Side-chain swaps in a minibinder against a frog vitelline membrane protein

The starting design was a helical minibinder of 66 residues, modelled against strands and loops of vitelline membrane outer layer protein 1 homolog from Neobatrachia.

Target, possibly one domain of the protein: MLWVLIGSTLLLQATLGSSRTISVSNGGPWGDWGRTEYCPFGTKAKGFNLLVERPQGDGDDTALNGIELYCSYPTKSVKSAAISSSKGSWGDWTGEHWCSEGFLISFSLRVERPIGDGDDTAANNIEFQCSDYKILRGNGGEWGDWGAFSSFCRDGICGITTRVEKPQGRGDDTALNDVKFECC

Starting binder: QTLEELLAMMTPKQRAAFEAYLASRKNPDAKDAVVVFSPKELAEESGNEEAREEFLRLFQAFMQQQ

Backbone model:
Amino acid sequence: MLWVLIGSTLLLQATLGSSRTISVSNGGPWGDWGRTEYCPFGTKAKGFNLLVERPQGDGDDTALNGIELYCSYPTKSVKSAAISSSKGSWGDWTGEHWCSEGFLISFSLRVERPIGDGDDTAANNIEFQCSDYKILRGNGGEWGDWGAFSSFCRDGICGITTRVEKPQGRGDDTALNDVKFECC
Amino acid sequence: QTLEELLAMMTPKQRAAFEAYLASRKNPDAKDAVVVFSPKELAEESGNEEAREEFLRLFQAFMQQQ
């Protein structure tokens, strides 16, 4: 009797715990992972926006500061919720992108590596793939290299965790270095 | 070679659009390209459901290697 109950509980936990995290290999290792944020039950990420810090003057330091996912029901492109995890403190929201069909299922990062010591990486842009495999490119930076697309969330992305490096002291140089998503 | 298999399933117009997209990922001076074709629509032109599913499987595998 007790072993059957334990076995049933473990089976339920295993089926409920079958959610999956997708990631890419070219994200930067700097900064702390933020708190994972989830779409409300019954919704999944159907659109996104980017918080992007543009250079001022003659600098070329476009920096991705945040990624905001718009959670929606399958048939409508309306924001039931917005989720983002950690964000940097600077930049402007650059514009919404929406899957015309289905949800976001996979992603790729554009990452700039400095010439030289190679310790200062930052994500500059992101592409998502929708359920119909259409690719949406964010309005991020033009520098760096695109990595391979992640494996995919068959039924859609429903969670986000970002890795953001904040400068020490009074600096305002924040950077989103990496991101991972949860499948539901 | 997955890329060659994908390209062989495309019309010249579809191939040009896909190659332009791939070029936009590799060249920092290339203008950003919006993908103007749907792999789903291309697969539907095959007229064979099994060939359509194979194309989509190959497309996903290729994109995960890029």
């Amino acid at each position: 009797m007790l072993w059957v109950l334990i076995g049933s509980t473990l089976l339920l936990q295993a089926t409920l715990g079958s959610s999956r995290t997708i990631s890419v290999s070219n994200g930067g290792p700097w900064g702390d992972w933020g708190r994972t944020e989830y779409c409300p039950f019954g919704t999944k990420a159907k659109g996104f926006n980017l918080l992007v810090e543009r250079p001022q003057g003659d600098g070329d330091d476009t920096a991705l500061n945040g990624i905001e996912l718009y959670c929606s029901y399958p048939t409508k492109s309306v924001k039931s919720a917005a989720i983002s995890s950690s964000k940097g403190s600077w930049g402007d929201w650059t514009g919404e992108h929406w899957c015309s069909e289905g949800f976001l299922i996979s992603f790729s990062l554009r990452v700039e590596r400095p010439i030289g010591d190679g310790d200062d990486t930052a994500a500059n842009n992101i592409e998502f793939q929708c359920s119909d495999y259409k690719i949406l490119r964010g309005n991020g930076g033009e520098w760096g290299d695109w990595g391979a697309f992640s494996s995919f969330c068959r039924d859609g992305i429903c969670g986000i965790t970002t890795r953001v490096e904040k400068p020490q002291g009074r600096g305002d140089d924040t950077a989103l270095n990496d991101v991972k998503f949860e499948c539901c | 070679q997955t890329l060659e298999e994908l390209l062989a399933m495309m019309t010249p117009k579809q191939r040009a659009a896909f190659e332009a997209y791939l070029a936009s990922r590799k060249n920092p001076d290339a203008k950003d390209a919006v993908v103007v074709f749907s792999p789903k629509e291309l697969a539907e032109e095959s007229g064979n459901e099994e060939a359509r599913e194979e194309f989509l499987r190959l497309f996903q595998a290729f994109m995960q290697q890029q």

Residues numbered above 100 belong to the target, and the rest to the binder. Helix 2 sat by target E127, the following loop reached R137, and helices 3 and 4 leaned on Y133, with helix 4 continuing to F149. All structures and outcomes here were computed, and none was checked by experiment. Each variant was built on the baseline, meaning the best design so far.

1. The first variant paired Y21W with D32N. Y21 had hydrogen-bonded to target E127 and rested against I135, while D32 formed a salt bridge with R137. Against the baseline, predicted binding was far weaker, with no reliable placement on the target. Tryptophan is bulkier and lacks tyrosine's hydroxyl, and asparagine has no charge, so either swap could have contributed.

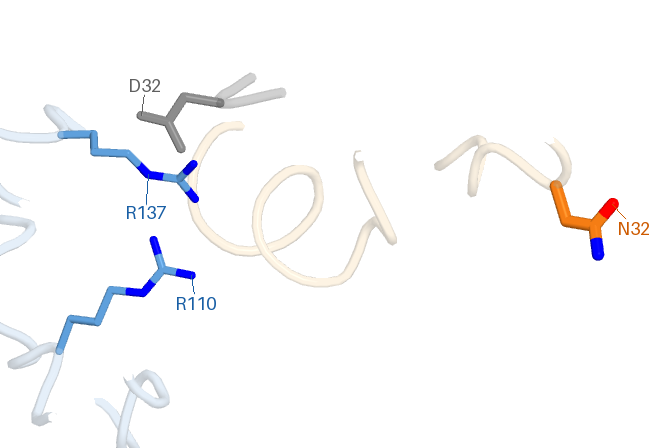
D32N near target R110 and R137, overlaid on the earlier pose, with the old side chain gray, the new one orange and target residues blue. The close-ups each come from a single predicted structure, whose polar contacts are dashed; only those that persist from model to model count as bonds in the text.

2. Next came R25I, L56V and Q64Y. R25 had made a salt bridge with target E127, hydrogen-bonded to the G147 backbone and lain against W146 and F149. L56 touched Y133, and Q64 touched S150. The variant was expected to fall far short of the baseline, and its position was uncertain. Isoleucine cannot supply arginine's charge or hydrogen bonds, making R25I a plausible culprit.

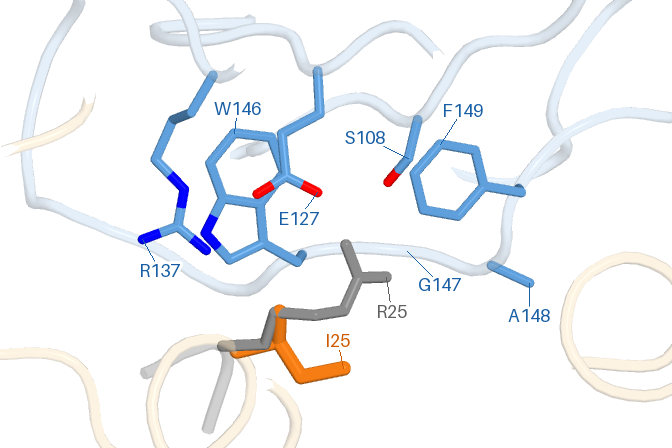
R25I with target E127, W146, G147 and F149.

3. R25M, V35G and P39K changed that same arginine, a loop valine grazing target K134 and I135, and a helix 3 proline resting on Y133. The variant greatly underperformed the baseline in prediction, yielding no trustworthy pose. Methionine kept length but lost charge, and glycine may have loosened the loop.

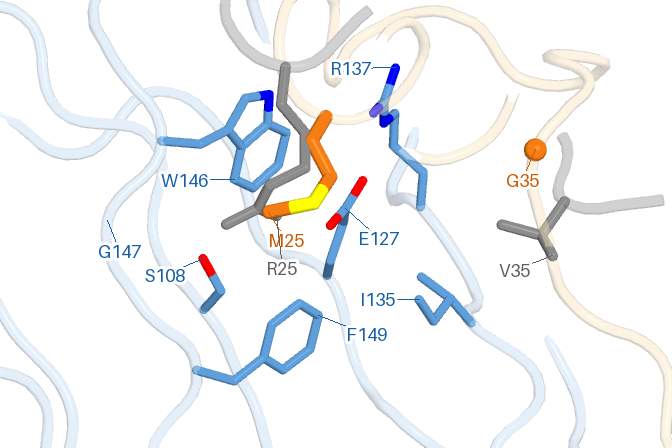
R25M and V35G on the earlier pose, near target E127, I135 and W146.

4. A33S and V36N were both in the loop, where A33 brushed target R137 and V36 had no consistent contact. Predicted binding came out about the same. N36 reached K134 and K40 met D132, while binder D32 lost its salt bridge to R137. That bridge was apparently dispensable, or the new contacts compensated.

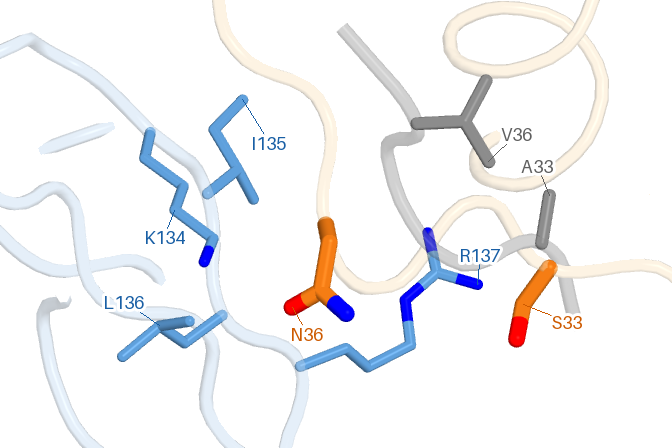
V36N and A33S near target K134 and R137, with the old binder overlaid on the new pose.

5. Y21D and D32Q replaced the tyrosine at target E127 and the aspartate at R137. The variant was expected to trail the baseline badly, and no dependable complex emerged. Aspartate removed the ring covering I135 and would put a negative charge near E127. Since variant 4 had tolerated losing the D32 bridge, I suspect position 21 more.

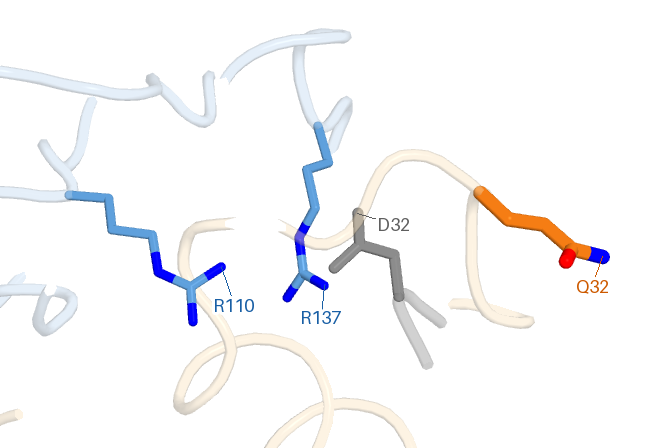
D32Q on the earlier pose, beside target R110 and R137.

6. Y21F and R25K were conservative swaps of the two helix 2 residues bonded to target E127. The variant's computed standing was far below the baseline, with no convincing placement. Phenylalanine lacks the hydroxyl, and lysine lacks arginine's flat, branched hydrogen-bonding group. Ring and charge alone seemed insufficient for this pair.

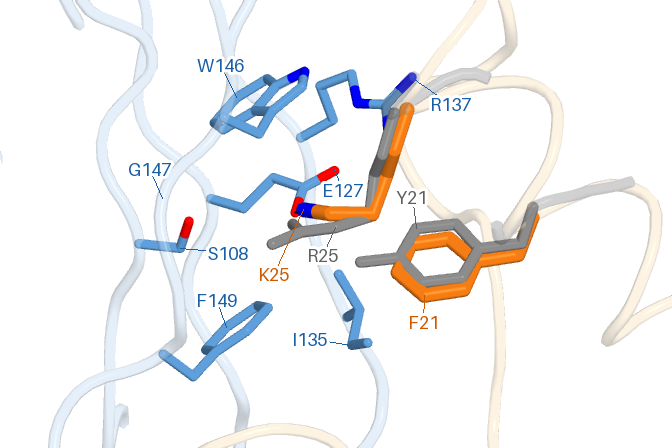
R25K and Y21F with target E127, I135, W146 and F149.

7. This variant combined A33G, Q64Y and Q66H. A33 had skimmed target R137, Q64 lay on S150, and Q66 barely reached W146 through A148. Variant and baseline were predicted to bind about equally. Y64 added contact with S151, and R25 gained a hydrogen bond to S108 but left F149. D32 again lost its bridge. These edge positions appeared forgiving, which made Q64Y an unlikely cause of the drop in variant 2.

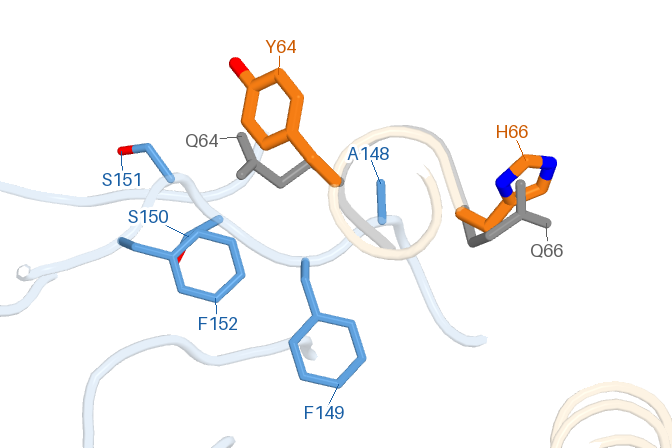
Q64Y and Q66H beside target A148 through F152.

8. L56P and F59L altered two helix 4 residues that sat against target Y133. The variant was expected to surpass the baseline by a wide margin, and both swaps were kept. The new residues still touched Y133, but the loop also engaged: V34 settled on target I135, V35 made a backbone hydrogen bond with it, and S38 met D132. K40 lost a salt bridge to E101. Proline usually disrupts helices, but here it and the smaller leucine may have let the binder reseat. Their contributions were not separated.

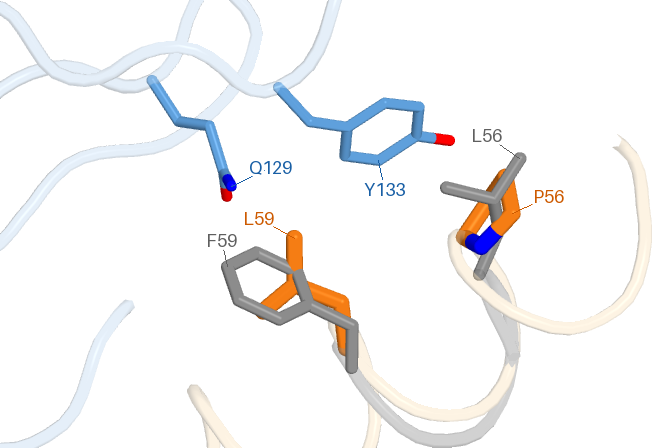
F59L and L56P with target Q129 and Y133.

9. P56Q and Q60V followed. P56 had rested on target Y133, while Q60 hydrogen-bonded to it and also touched F152. The variant fell well below the new baseline in predicted binding. Q56 hydrogen-bonded to Y133 and V60 still touched both rings, but the V34 contact and V35 backbone bond with I135 vanished, as did the D32 bridge. Local contacts had survived, so a shift that disengaged the loop seemed the likelier cost.

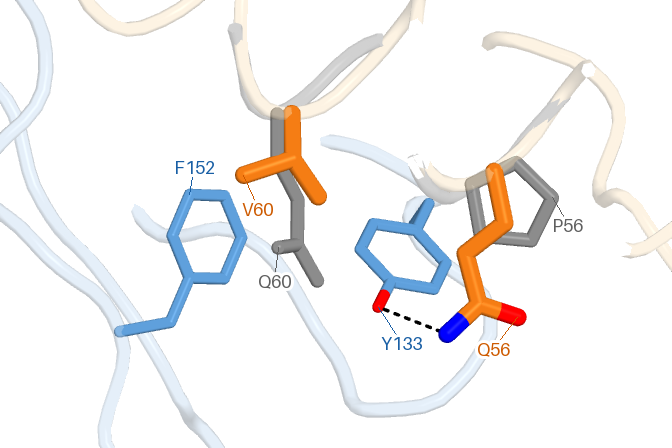
Q60V and P56Q beside target Y133 and F152.

10. R25Y and V34K replaced the arginine bridging to target E127 and a valine against I135. Modelled binding was much weaker than the baseline's, and the pose was unresolved. Tyrosine could not make the salt bridge, and lysine would bring charge to a hydrophobic contact.

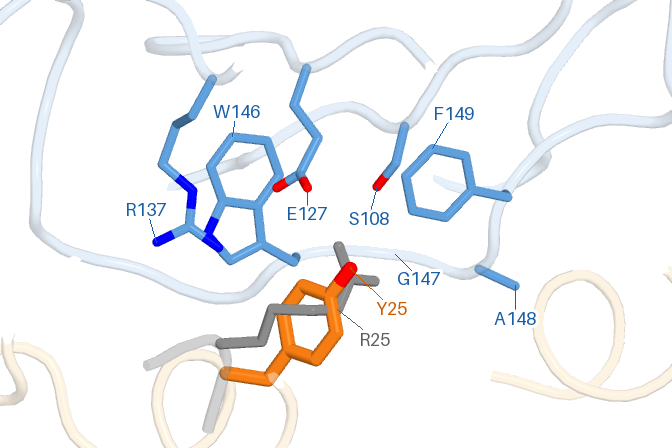
R25Y with target E127, W146 and F149.

11. In F37T and P39W, the old phenylalanine had only brushed target D132 and K134, and the proline lay on Y133. The variant was expected to fall far behind the baseline. T37 made no lasting contact. W39 touched Y133 and made a backbone hydrogen bond with D132, and K40 regained E101, yet V34 and V35 came off I135. The larger ring may have displaced the loop, or F37 may have been supporting it.

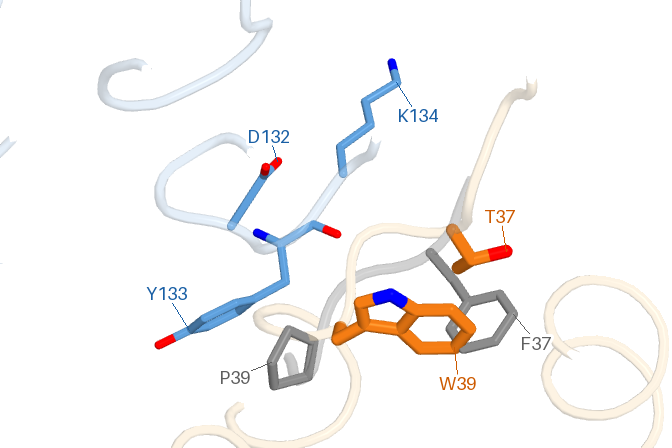
P39W and F37T near target D132, Y133 and K134.

12. Y21F, V35I and E41I went in together. Y21 had bonded to target E127, V35 to the I135 backbone, and E41 formed a salt bridge with K134. In prediction, the variant underperformed the baseline heavily. F21 kept its packing and reached F149, but all three polar links disappeared and V34 left I135. New contacts from R25 to S108 and F55 to Y133 apparently could not make up for this.

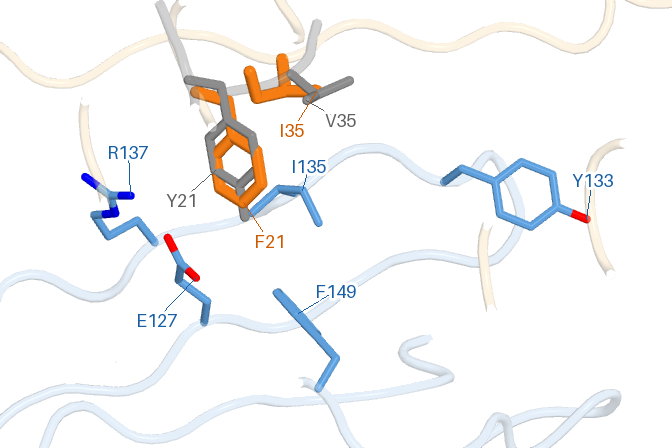
Y21F and V35I with target E127, I135 and F149.

13. Y21M, P56F and Q60L removed the hydrogen bonds to target E127 and Y133 at positions 21 and 60, along with the proline against Y133. Predicted binding was far poorer than the baseline's, with no credible pose. Lost polar groups or crowding by F56 could explain it.

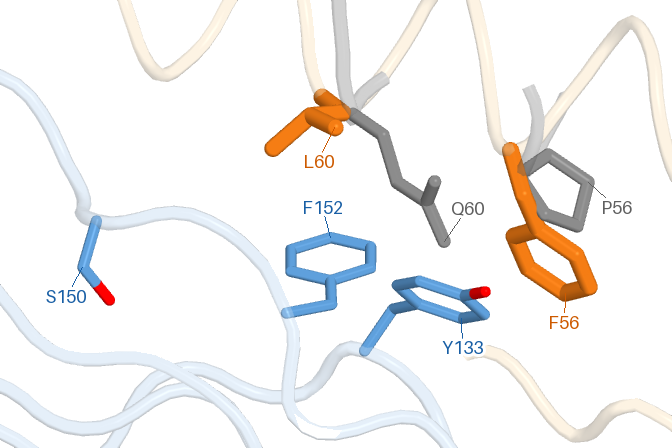
Q60L and P56F near target Y133, S150 and F152.

14. V35I and M63L changed residues that each touched and backbone-bonded to a target partner, I135 and F149 respectively. The variant was expected to bind better than the baseline, and it took over that role. Both backbone bonds persisted, while L59 lost contact with Y133. A snugger hydrophobic fit was possible, though the contacts did not show why it gained. V35I was evidently tolerable here, shifting suspicion in variant 12 toward Y21F and E41I.

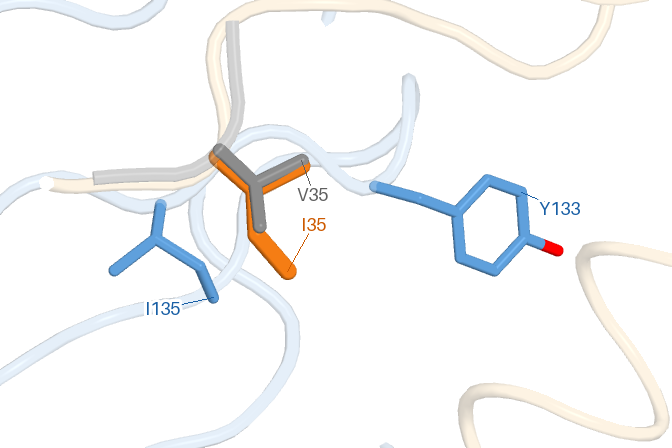
V35I beside target Y133 and I135.

15. D29N, V36T and L42V lay at the margins: V36 grazed target K134, and the other two had no regular target contact. The variant outperformed the baseline in predicted binding, and all three swaps were kept. Contacts were essentially unchanged and did not explain the gain.

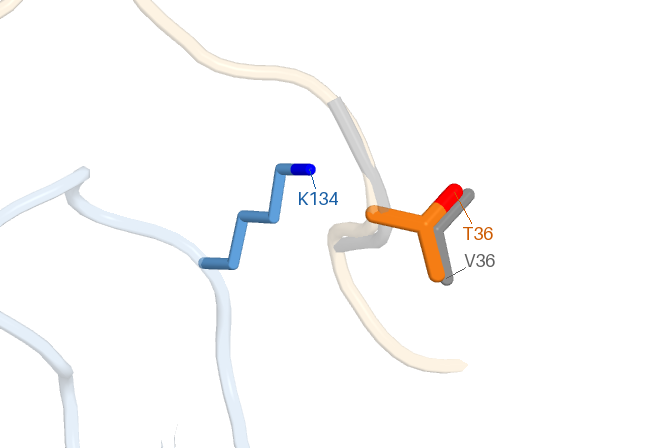
V36T beside target K134.

Variant 15 was the best overall, carrying D29N, V35I, V36T, L42V, L56P, F59L and M63L. It had a confidently modelled interface and far better predicted binding than the start.

Final binder: QTLEELLAMMTPKQRAAFEAYLASRKNPNAKDAVITFSPKEVAEESGNEEAREEFPRLLQAFLQQQ

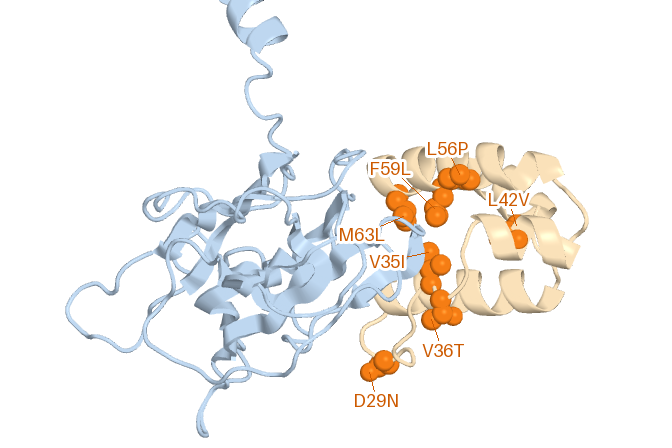
The final complex, with the target pale blue, the binder pale orange and changed side chains as orange spheres.

For this target, the predictions favored tyrosine at binder position 21 and arginine at 25, combining polar bonds to target E127 with packing on I135, W146 and F149. Every variant replacing either fared far worse, though always alongside other swaps. They also favored a loop held against target I135, with hydrophobic residues at 34 and 35 and a backbone hydrogen bond from 35.

Around target Y133, the preferred set was proline at 39 and 56, leucine at 59, and glutamine at 60, which ended up hydrogen-bonded to Q129. Leucine at 63 suited target F149, and glutamate at 41 complemented K134. Positions 33, 36, 64 and 66 looked more permissive, and the D32 bridge to R137 seemed negotiable. The predictions argued against stripping polar groups from the partners of E127, adding bulk beside Y133, or gaining a local contact at the cost of the loop's hold on I135.